Side-chain substitutions in a minibinder against Nucleolar protein 16

The surface that this binder covers on Nucleolar protein 16, from Debaryomyces hansenii, combines exposed strand edges, hydrophobic patches on helices, and polar loops. The binder, 65 residues long, meets it with one helix and a three-stranded sheet. All structures and outcomes described here come from computation, and none rests on a measured affinity.

Target sequence: MTSVRKRKMNRSSVRKNTRRVKDKKKNINIHSNPIIAANWDKSLTLQQNYKKLGLRAKLGTLAGGKEQDVKTLSEIKAADAASKPSLADIEQTTDPAKIPEGEARIIRDPETNEVTSVIYGTMKVGPKAETEGESSSVIKQLEEYAQKHAQVKKERKPSARENEWLEKLHEKHGDDYDKMMWDKKLNIYQQSAGDLRRRITKWKKAHNVE

Starting binder: HHHREMLEFARRLAEVLEDFLADIHGGRRFFAVYVRYRRLPSGRLRILARFRDDDNRLYQVFRLQ

In silico complex, binder last:
Amino acid sequence: MTSVRKRKMNRSSVRKNTRRVKDKKKNINIHSNPIIAANWDKSLTLQQNYKKLGLRAKLGTLAGGKEQDVKTLSEIKAADAASKPSLADIEQTTDPAKIPEGEARIIRDPETNEVTSVIYGTMKVGPKAETEGESSSVIKQLEEYAQKHAQVKKERKPSARENEWLEKLHEKHGDDYDKMMWDKKLNIYQQSAGDLRRRITKWKKAHNVE
Amino acid sequence: HHHREMLEFARRLAEVLEDFLADIHGGRRFFAVYVRYRRLPSGRLRILARFRDDDNRLYQVFRLQ
């Protein structure tokens, strides 16, 4: 029965992360892409910078995992106005005949998040109307950068900040990943025990730690 | 006429955006799970990519051309 889990959620023991998100906005360091770094204005909000770069980003609903069925009156009204087929319907389909041409689903290992396969759609669809927007020079530069970068793909290295964070977790809890998961002071990003195990294991290898 | 080639290009572009999103969101990890492309009348490509983050939330990036 799931009643015990519902009671834990109702007690609201999860840390409130919204107050600390402001610090992350001020501390954004863009060094993965020099074109974006040159065009990023740290005085603007995230949405304003996305618009400046010619990008649009929309935080969607949770796809799979935890079920949170609590709805407010404002969410009900928004759902009525913006209801559309979601990516989750496509993500649950592995049949290429159910995925339109020009679309692909990327399947990843749930433990490592490495790509295991790519499913290319084969379903024929009729003409799609789409208006042409002005192309930003930043987007063109990003397209050129992505082509050059794709030739030299490398495993992502943890930042110095992440290494320091992992070191503190390991010093405090050793290899008890469950205790790390529940450490509200150090695990402020609420990483799972499995994710922490993967990161700590990579960190141990990189720094010759047992 | 080469849907697979166009989608592989879209996937490579989405991989660049994974690192970009991580920079923006304080070291959170993002994983591309869906790509789409459309050919515009100008001959340019419009690319849509969707990402899952560490908390199973979806991000959607439009108009990558």

In the starting model, the binder's first strand pairs with the target backbone from Gly102 to Arg108, and its third strand pairs with target Arg56 and Lys58. Its helix runs from target Tyr120, past Ala146, to Trp40. Every substitution is in the binder, and each variant is compared with the baseline, meaning the best design so far.

The prediction is that Val33Asp strengthens binding, and it becomes the baseline. Both residues make the same backbone hydrogen bond from the first strand to target Ile106. The aspartate also lies near target Glu91, a like charge that would normally be unwelcome, so the local contacts do not explain the gain.

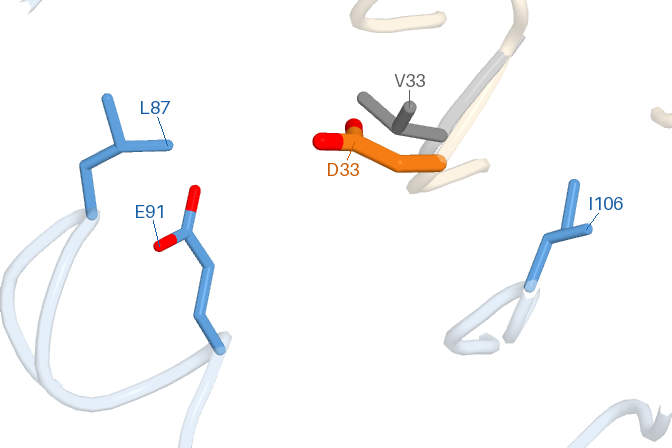
Val33Asp, with the old side chain in gray, the new one in orange, and target Leu87, Glu91 and Ile106 in blue. Only one of the repeated predictions is pictured each time, with dashes for its possible hydrogen bonds; only those that persist from model to model count as bonds in the text.

In terms of predicted binding, Tyr37Asn is a large step backward from the baseline. The tyrosine, in the first strand, lies against target Gly102 and shares a backbone hydrogen bond with it. With asparagine, the binder cannot be placed reliably on the target. The broad ring may be needed to secure this end of the strand pairing, and it stays.

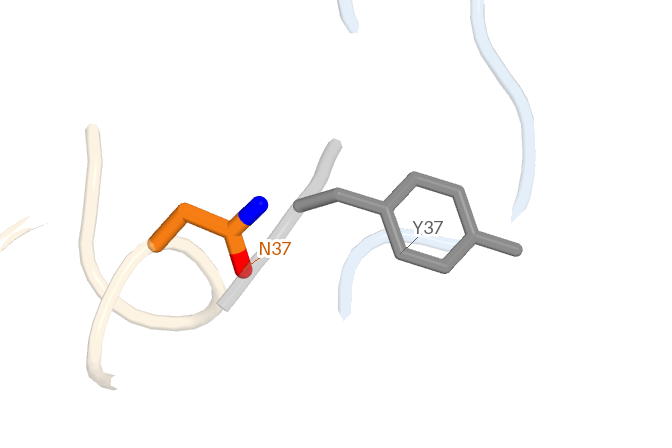
Tyr37Asn, with the old binder laid onto the new pose.

Should Phe62Glu be made, recognition of the target is expected to deteriorate, so phenylalanine is kept. In the baseline, this third-strand ring rests among target Tyr50, Leu55 and Ala57. Glutamate instead contacts target Arg56 and pairs with its backbone, while the binder shifts. A charged group is probably a poor replacement in this hydrophobic patch.

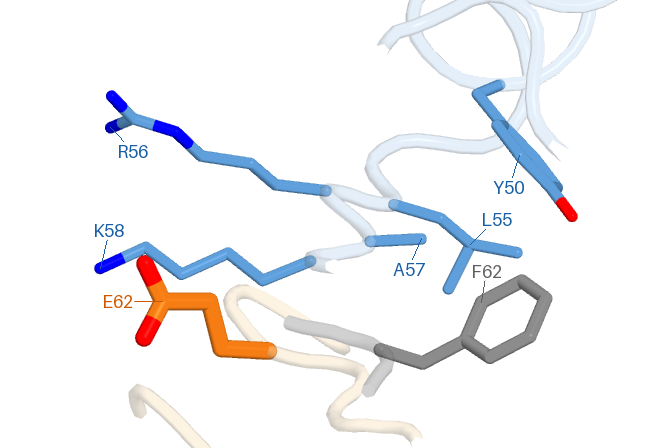
Phe62Glu beside target Tyr50, Leu55, Arg56 and Ala57.

Asp23Lys is predicted to weaken binding and is set aside. From the binder's helix, the aspartate touches target Ile30 and accepts hydrogen bonds from the backbone of His31 and Ser32 and from the Ser32 side chain. Lysine contacts target Asn29 and Ser32 in a shifted pose, with a backbone bond to Asn29. Its charged amine cannot accept hydrogen bonds, which likely accounts for the loss.

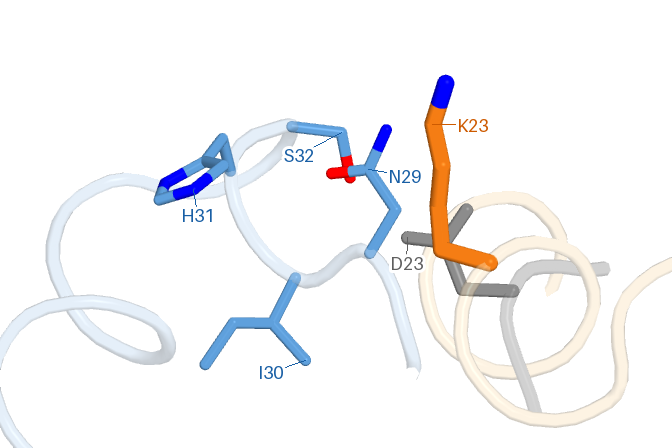
Asp23Lys beside target Asn29, Ile30, His31 and Ser32.

For modelled binding, Tyr59Pro is an improvement over the baseline and is carried forward. This loop position gives up a backbone hydrogen bond to target Gly60, and the proline only grazes target Leu59. Elsewhere, binder Leu17 and Phe20 gain contact with target Leu55. Proline restricts the backbone, so the benefit may come indirectly from the shape of the loop.

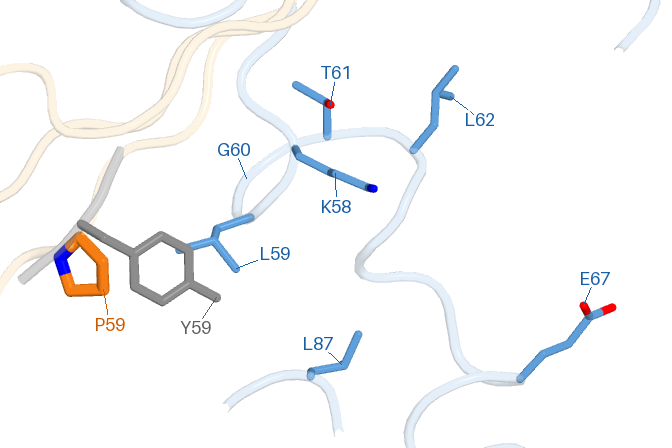
Tyr59Pro with target Leu59, Gly60 and Leu87.

With Phe9Arg, recognition is expected to improve slightly, and the variant becomes the baseline. Phenylalanine on the binder's helix lies against target Glu143 and Gln147, and arginine keeps the Gln147 contact. A positive side chain plausibly suits this polar, acidic spot, although this variant's model shows no salt bridge there.

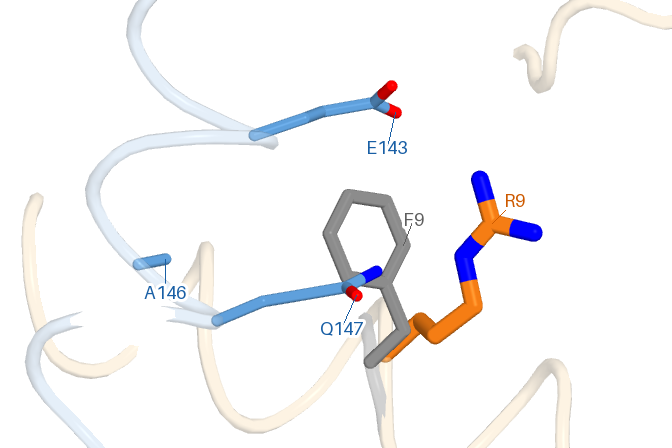
Phe9Arg facing target Glu143, Ala146 and Gln147.

The calculation suggests that Phe20Leu leaves binding about unchanged, so the baseline stands. The ring reaches from the binder's helix into a cluster of target Ile30, Ile36, Trp40, Tyr50 and Leu55, whereas leucine touches only Ile36. New contacts elsewhere, including a salt bridge from binder Glu15 to target Lys153, may offset the lost packing.

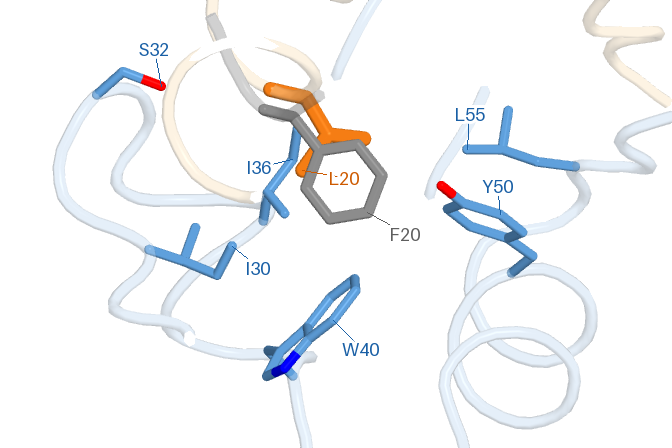
Phe20Leu among target Ile30, Ile36, Trp40, Tyr50 and Leu55.

In predicted binding, Arg50Tyr is neither a gain nor a loss, and it is not retained. The second-strand arginine forms a salt bridge with target Glu91, bonds to the backbone of Leu87 and leans on Ile90. Tyrosine keeps only the Ile90 contact, which suggests that the polar interactions contribute little net benefit.

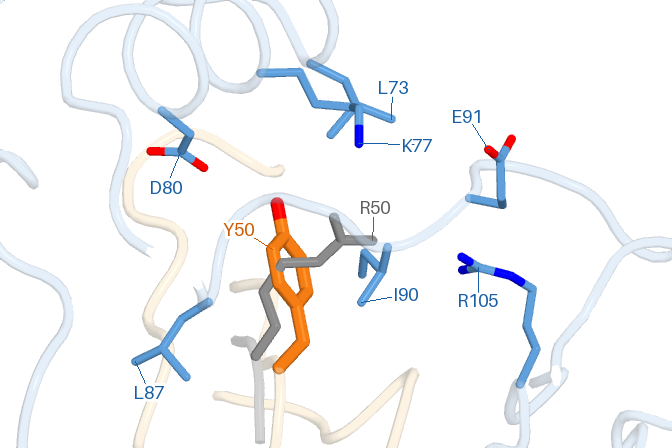
Arg50Tyr near target Leu87, Ile90 and Glu91.

Should Arg50Met be made instead, recognition is expected to continue much as before. Methionine also gives up the salt bridge, but it lies along target Pro85, Leu87 and Ile90. Nonpolar contact appears to serve about as well as charge here. Arginine remains in the baseline.

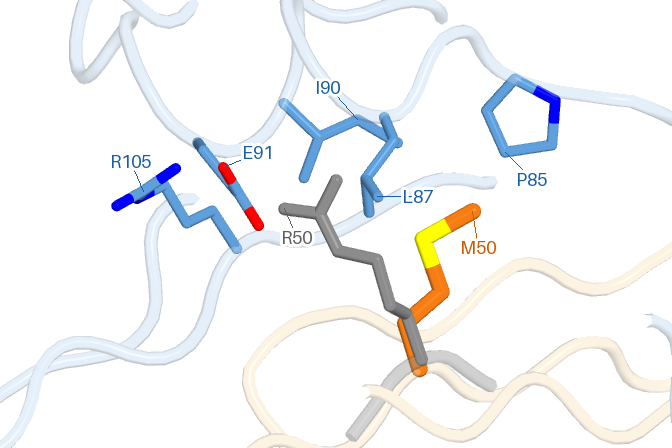
Arg50Met near target Pro85, Leu87, Ile90 and Glu91.

The prediction is that Asp19Glu + Leu64Ala strengthens binding slightly, and both substitutions are carried forward. On the binder's helix, aspartate brushes target Ser32 and Lys153, and glutamate brushes only Ser32. In the third strand, alanine keeps the leucine's contact with target Ile139 but no longer reaches Leu55. These contacts offer no clear reason for the gain, and this variant alone cannot assign it to either change.

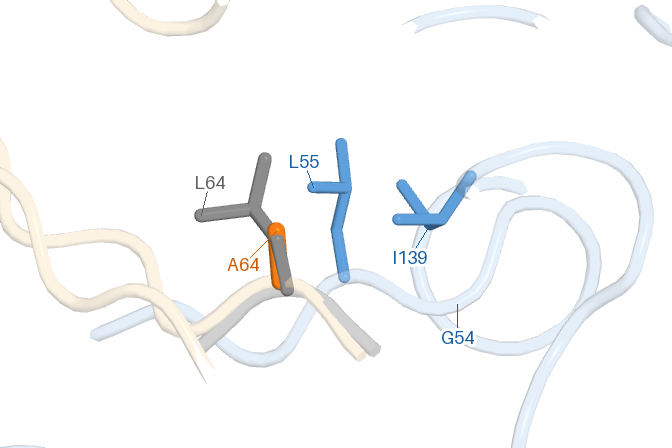
Leu64Ala with target Gly54, Leu55 and Ile139.

In computed binding, Val16Ile is level with the baseline, which keeps valine. Either side chain sits against target Tyr145 and Ala146, where the binder's helix meets a target helix. Isoleucine preserves the branched, hydrophobic shape, and its extra carbon seems to be accommodated without benefit.

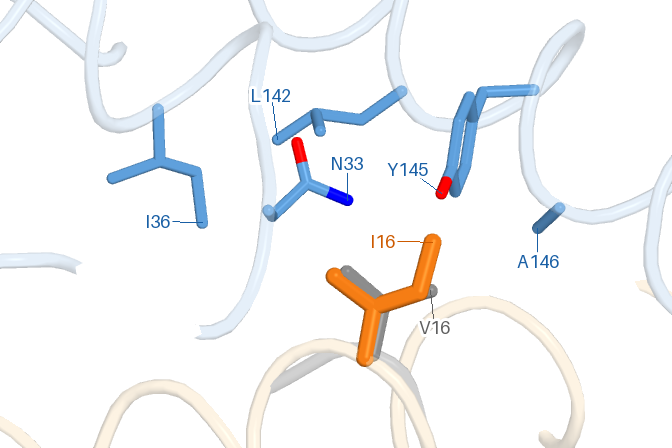
Val16Ile beside target Leu142, Tyr145 and Ala146.

With Leu13Ile, recognition is predicted to deteriorate, and leucine stays. Both isomers touch target Leu142 and Glu143, but neighbors on the binder's helix lose contacts: Arg12 with target Ala146 and Ala150, and Val16 with target Tyr145. Moving the branch closer to the backbone may disturb the fit between the helices.

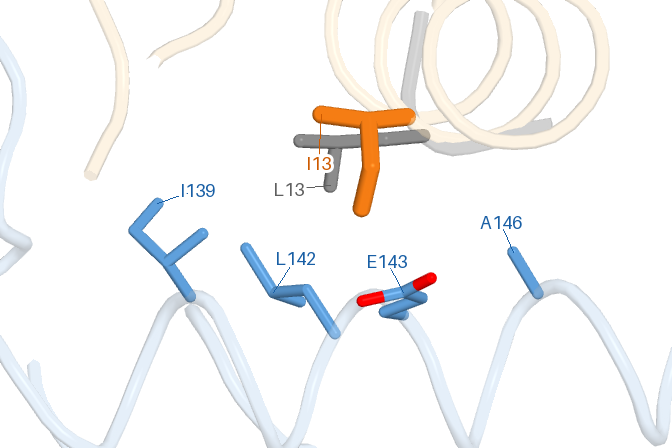
Leu13Ile facing target Ile139, Leu142, Glu143 and Ala146.

Glu19Asp is expected to leave binding essentially unchanged, so glutamate remains. Either acid makes only glancing contact with target Ser32. Because this reversal keeps binder Ala64, it suggests that the earlier slight gain owed more to Leu64Ala than to the change at position 19.

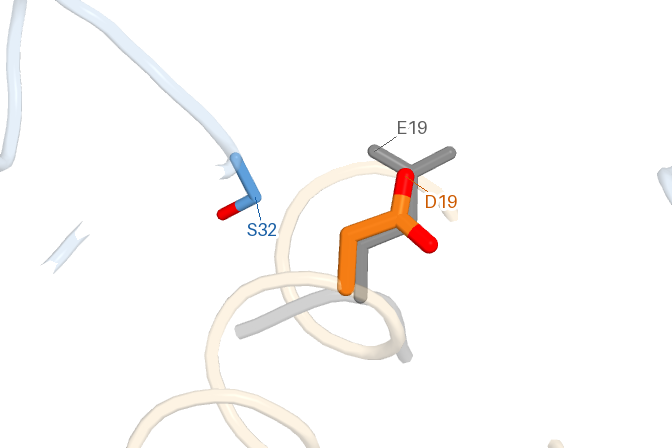
Glu19Asp next to target Ser32.

For predicted binding, Arg63Val is neither an advance nor a setback, and the baseline is unchanged. Valine preserves the third strand's backbone hydrogen bond and packing with target Arg56 while removing a positive charge close to that arginine. Relieving the apparent repulsion brings no gain, so the backbone pairing may matter more than the side chain.

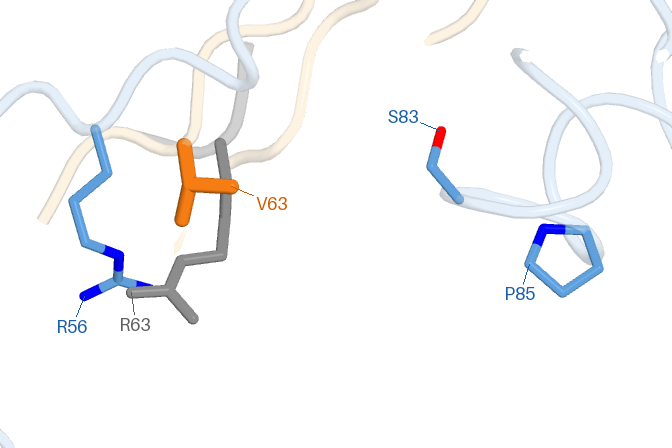
Arg63Val with target Arg56, Ser83 and Pro85.

Should Leu13Asn + Arg50Phe be made, recognition is expected to deteriorate sharply, and neither substitution is kept. Asparagine loses the leucine's hold on target Leu142 and Glu143. The binder shifts, and its position 50 leaves target Leu87 and Ile90 for Ile139, Leu142 and Glu143. The earlier sensitivity of position 13 makes the polar asparagine a plausible cause, but neither change is tested alone.

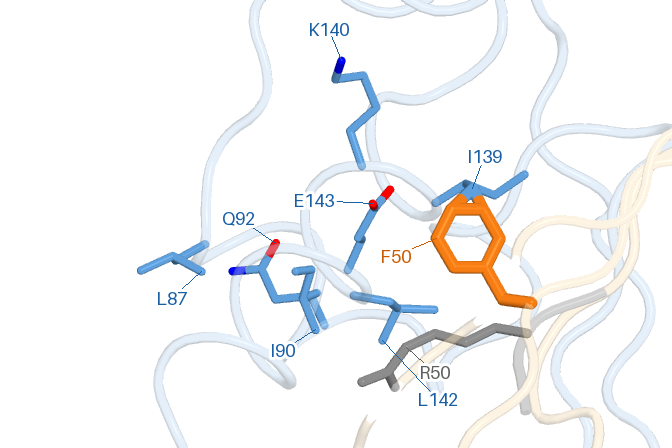
Arg50Phe with target Leu87, Ile90, Ile139, Leu142 and Glu143.

The model indicates that Val16Met weakens binding, so valine again stays. Methionine retains target Tyr145 and Ala146 and also reaches Leu142, while binder Leu13 loses contact with target Glu143. Since isoleucine is tolerated, the site seems to prefer a compact, branched side chain to a long, flexible one.

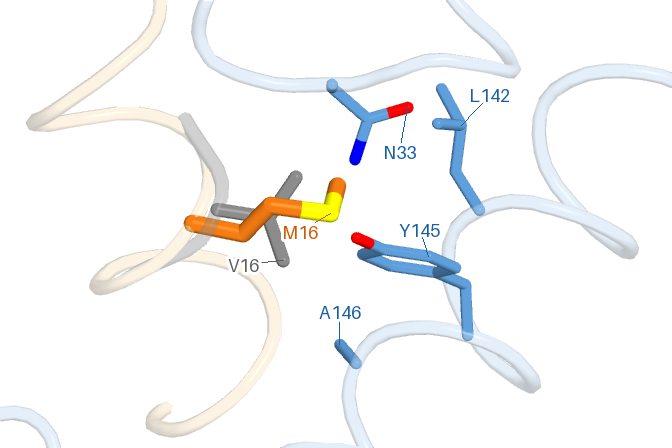
Val16Met beside target Asn33, Leu142, Tyr145 and Ala146.

In terms of modelled binding, Val61Leu is on a par with the baseline and is not adopted. The third-strand backbone bond to target Lys58 persists, while the side chain trades target Pro85, Leu87 and Ile90 for Leu59. One hydrophobic resting place appears about as good as the other.

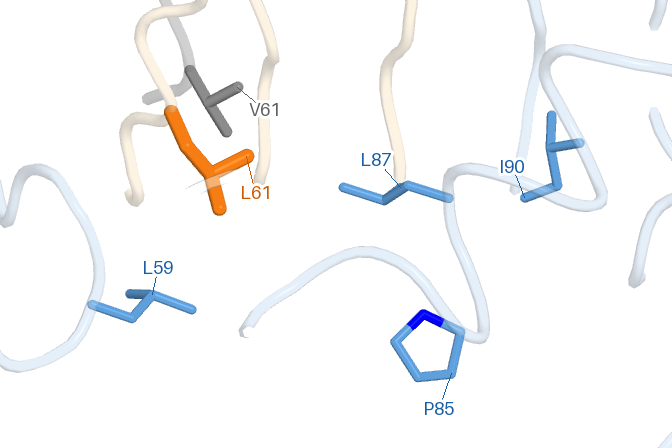
Val61Leu among target Leu59, Pro85, Leu87 and Ile90.

With Ala32Trp + Arg36Leu, recognition is predicted to deteriorate greatly, and the baseline stands. In the first strand, the alanine's backbone bonds to target Arg108 and the arginine lies against target Glu103. The variant has no dependable bound arrangement. Added bulk at position 32 or lost charge at position 36 could upset the strand pairing, but their effects cannot be separated.

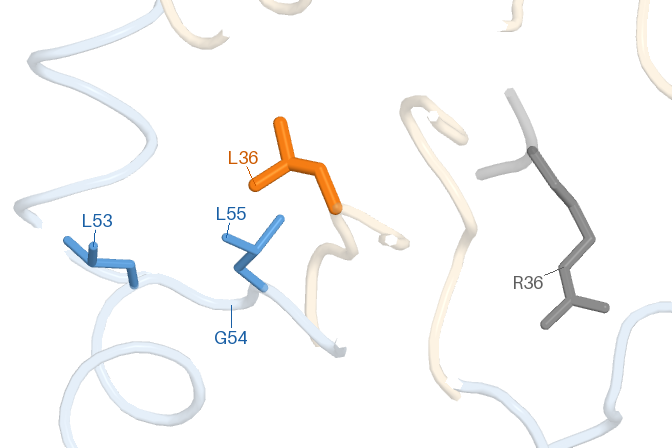
Arg36Leu, with the old binder laid onto the new pose and target Leu53, Gly54 and Leu55 drawn.

The best design overall carries Phe9Arg + Asp19Glu + Val33Asp + Tyr59Pro + Leu64Ala. It ranks far above the start in predicted binding, and its interface is modelled with confidence.

Final binder: HHHREMLERARRLAEVLEEFLADIHGGRRFFADYVRYRRLPSGRLRILARFRDDDNRLPQVFRAQ

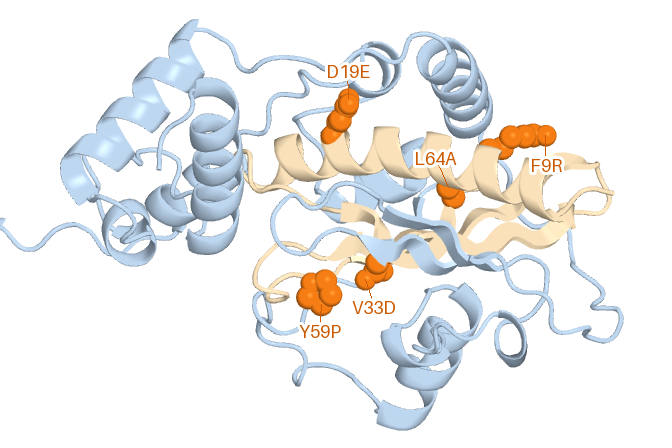
The final complex, with the target in pale blue, the binder in pale orange, and side chains that differ from the start as orange spheres.

The predictions favor a binder that pairs with both target strands, through binder positions 33, 35 and 37 on one side and 61 and 63 on the other. Aromatic rings are preferred at binder position 37, against target Gly102, and at position 62, against target Tyr50, Leu55 and Ala57. Aspartate at 33, proline at 59 and perhaps alanine at 64 are also favored, for reasons their direct contacts leave unclear.

Along the binder's helix, the models favor leucine at 13 and valine or isoleucine at 16 for the target surface from Leu142 to Ala146. They prefer aspartate at 23 to accept hydrogen bonds from target His31 and Ser32 and, slightly, arginine at 9, which forms a salt bridge with target Glu143 in the final model. Either phenylalanine or leucine serves at 20, and binder positions 19, 50, 61 and 63 tolerate the single substitutions tried. The changes to avoid are isoleucine at 13, methionine at 16, lysine at 23, asparagine at 37 and glutamate at 62, along with the pairs Leu13Asn + Arg50Phe and Ala32Trp + Arg36Leu.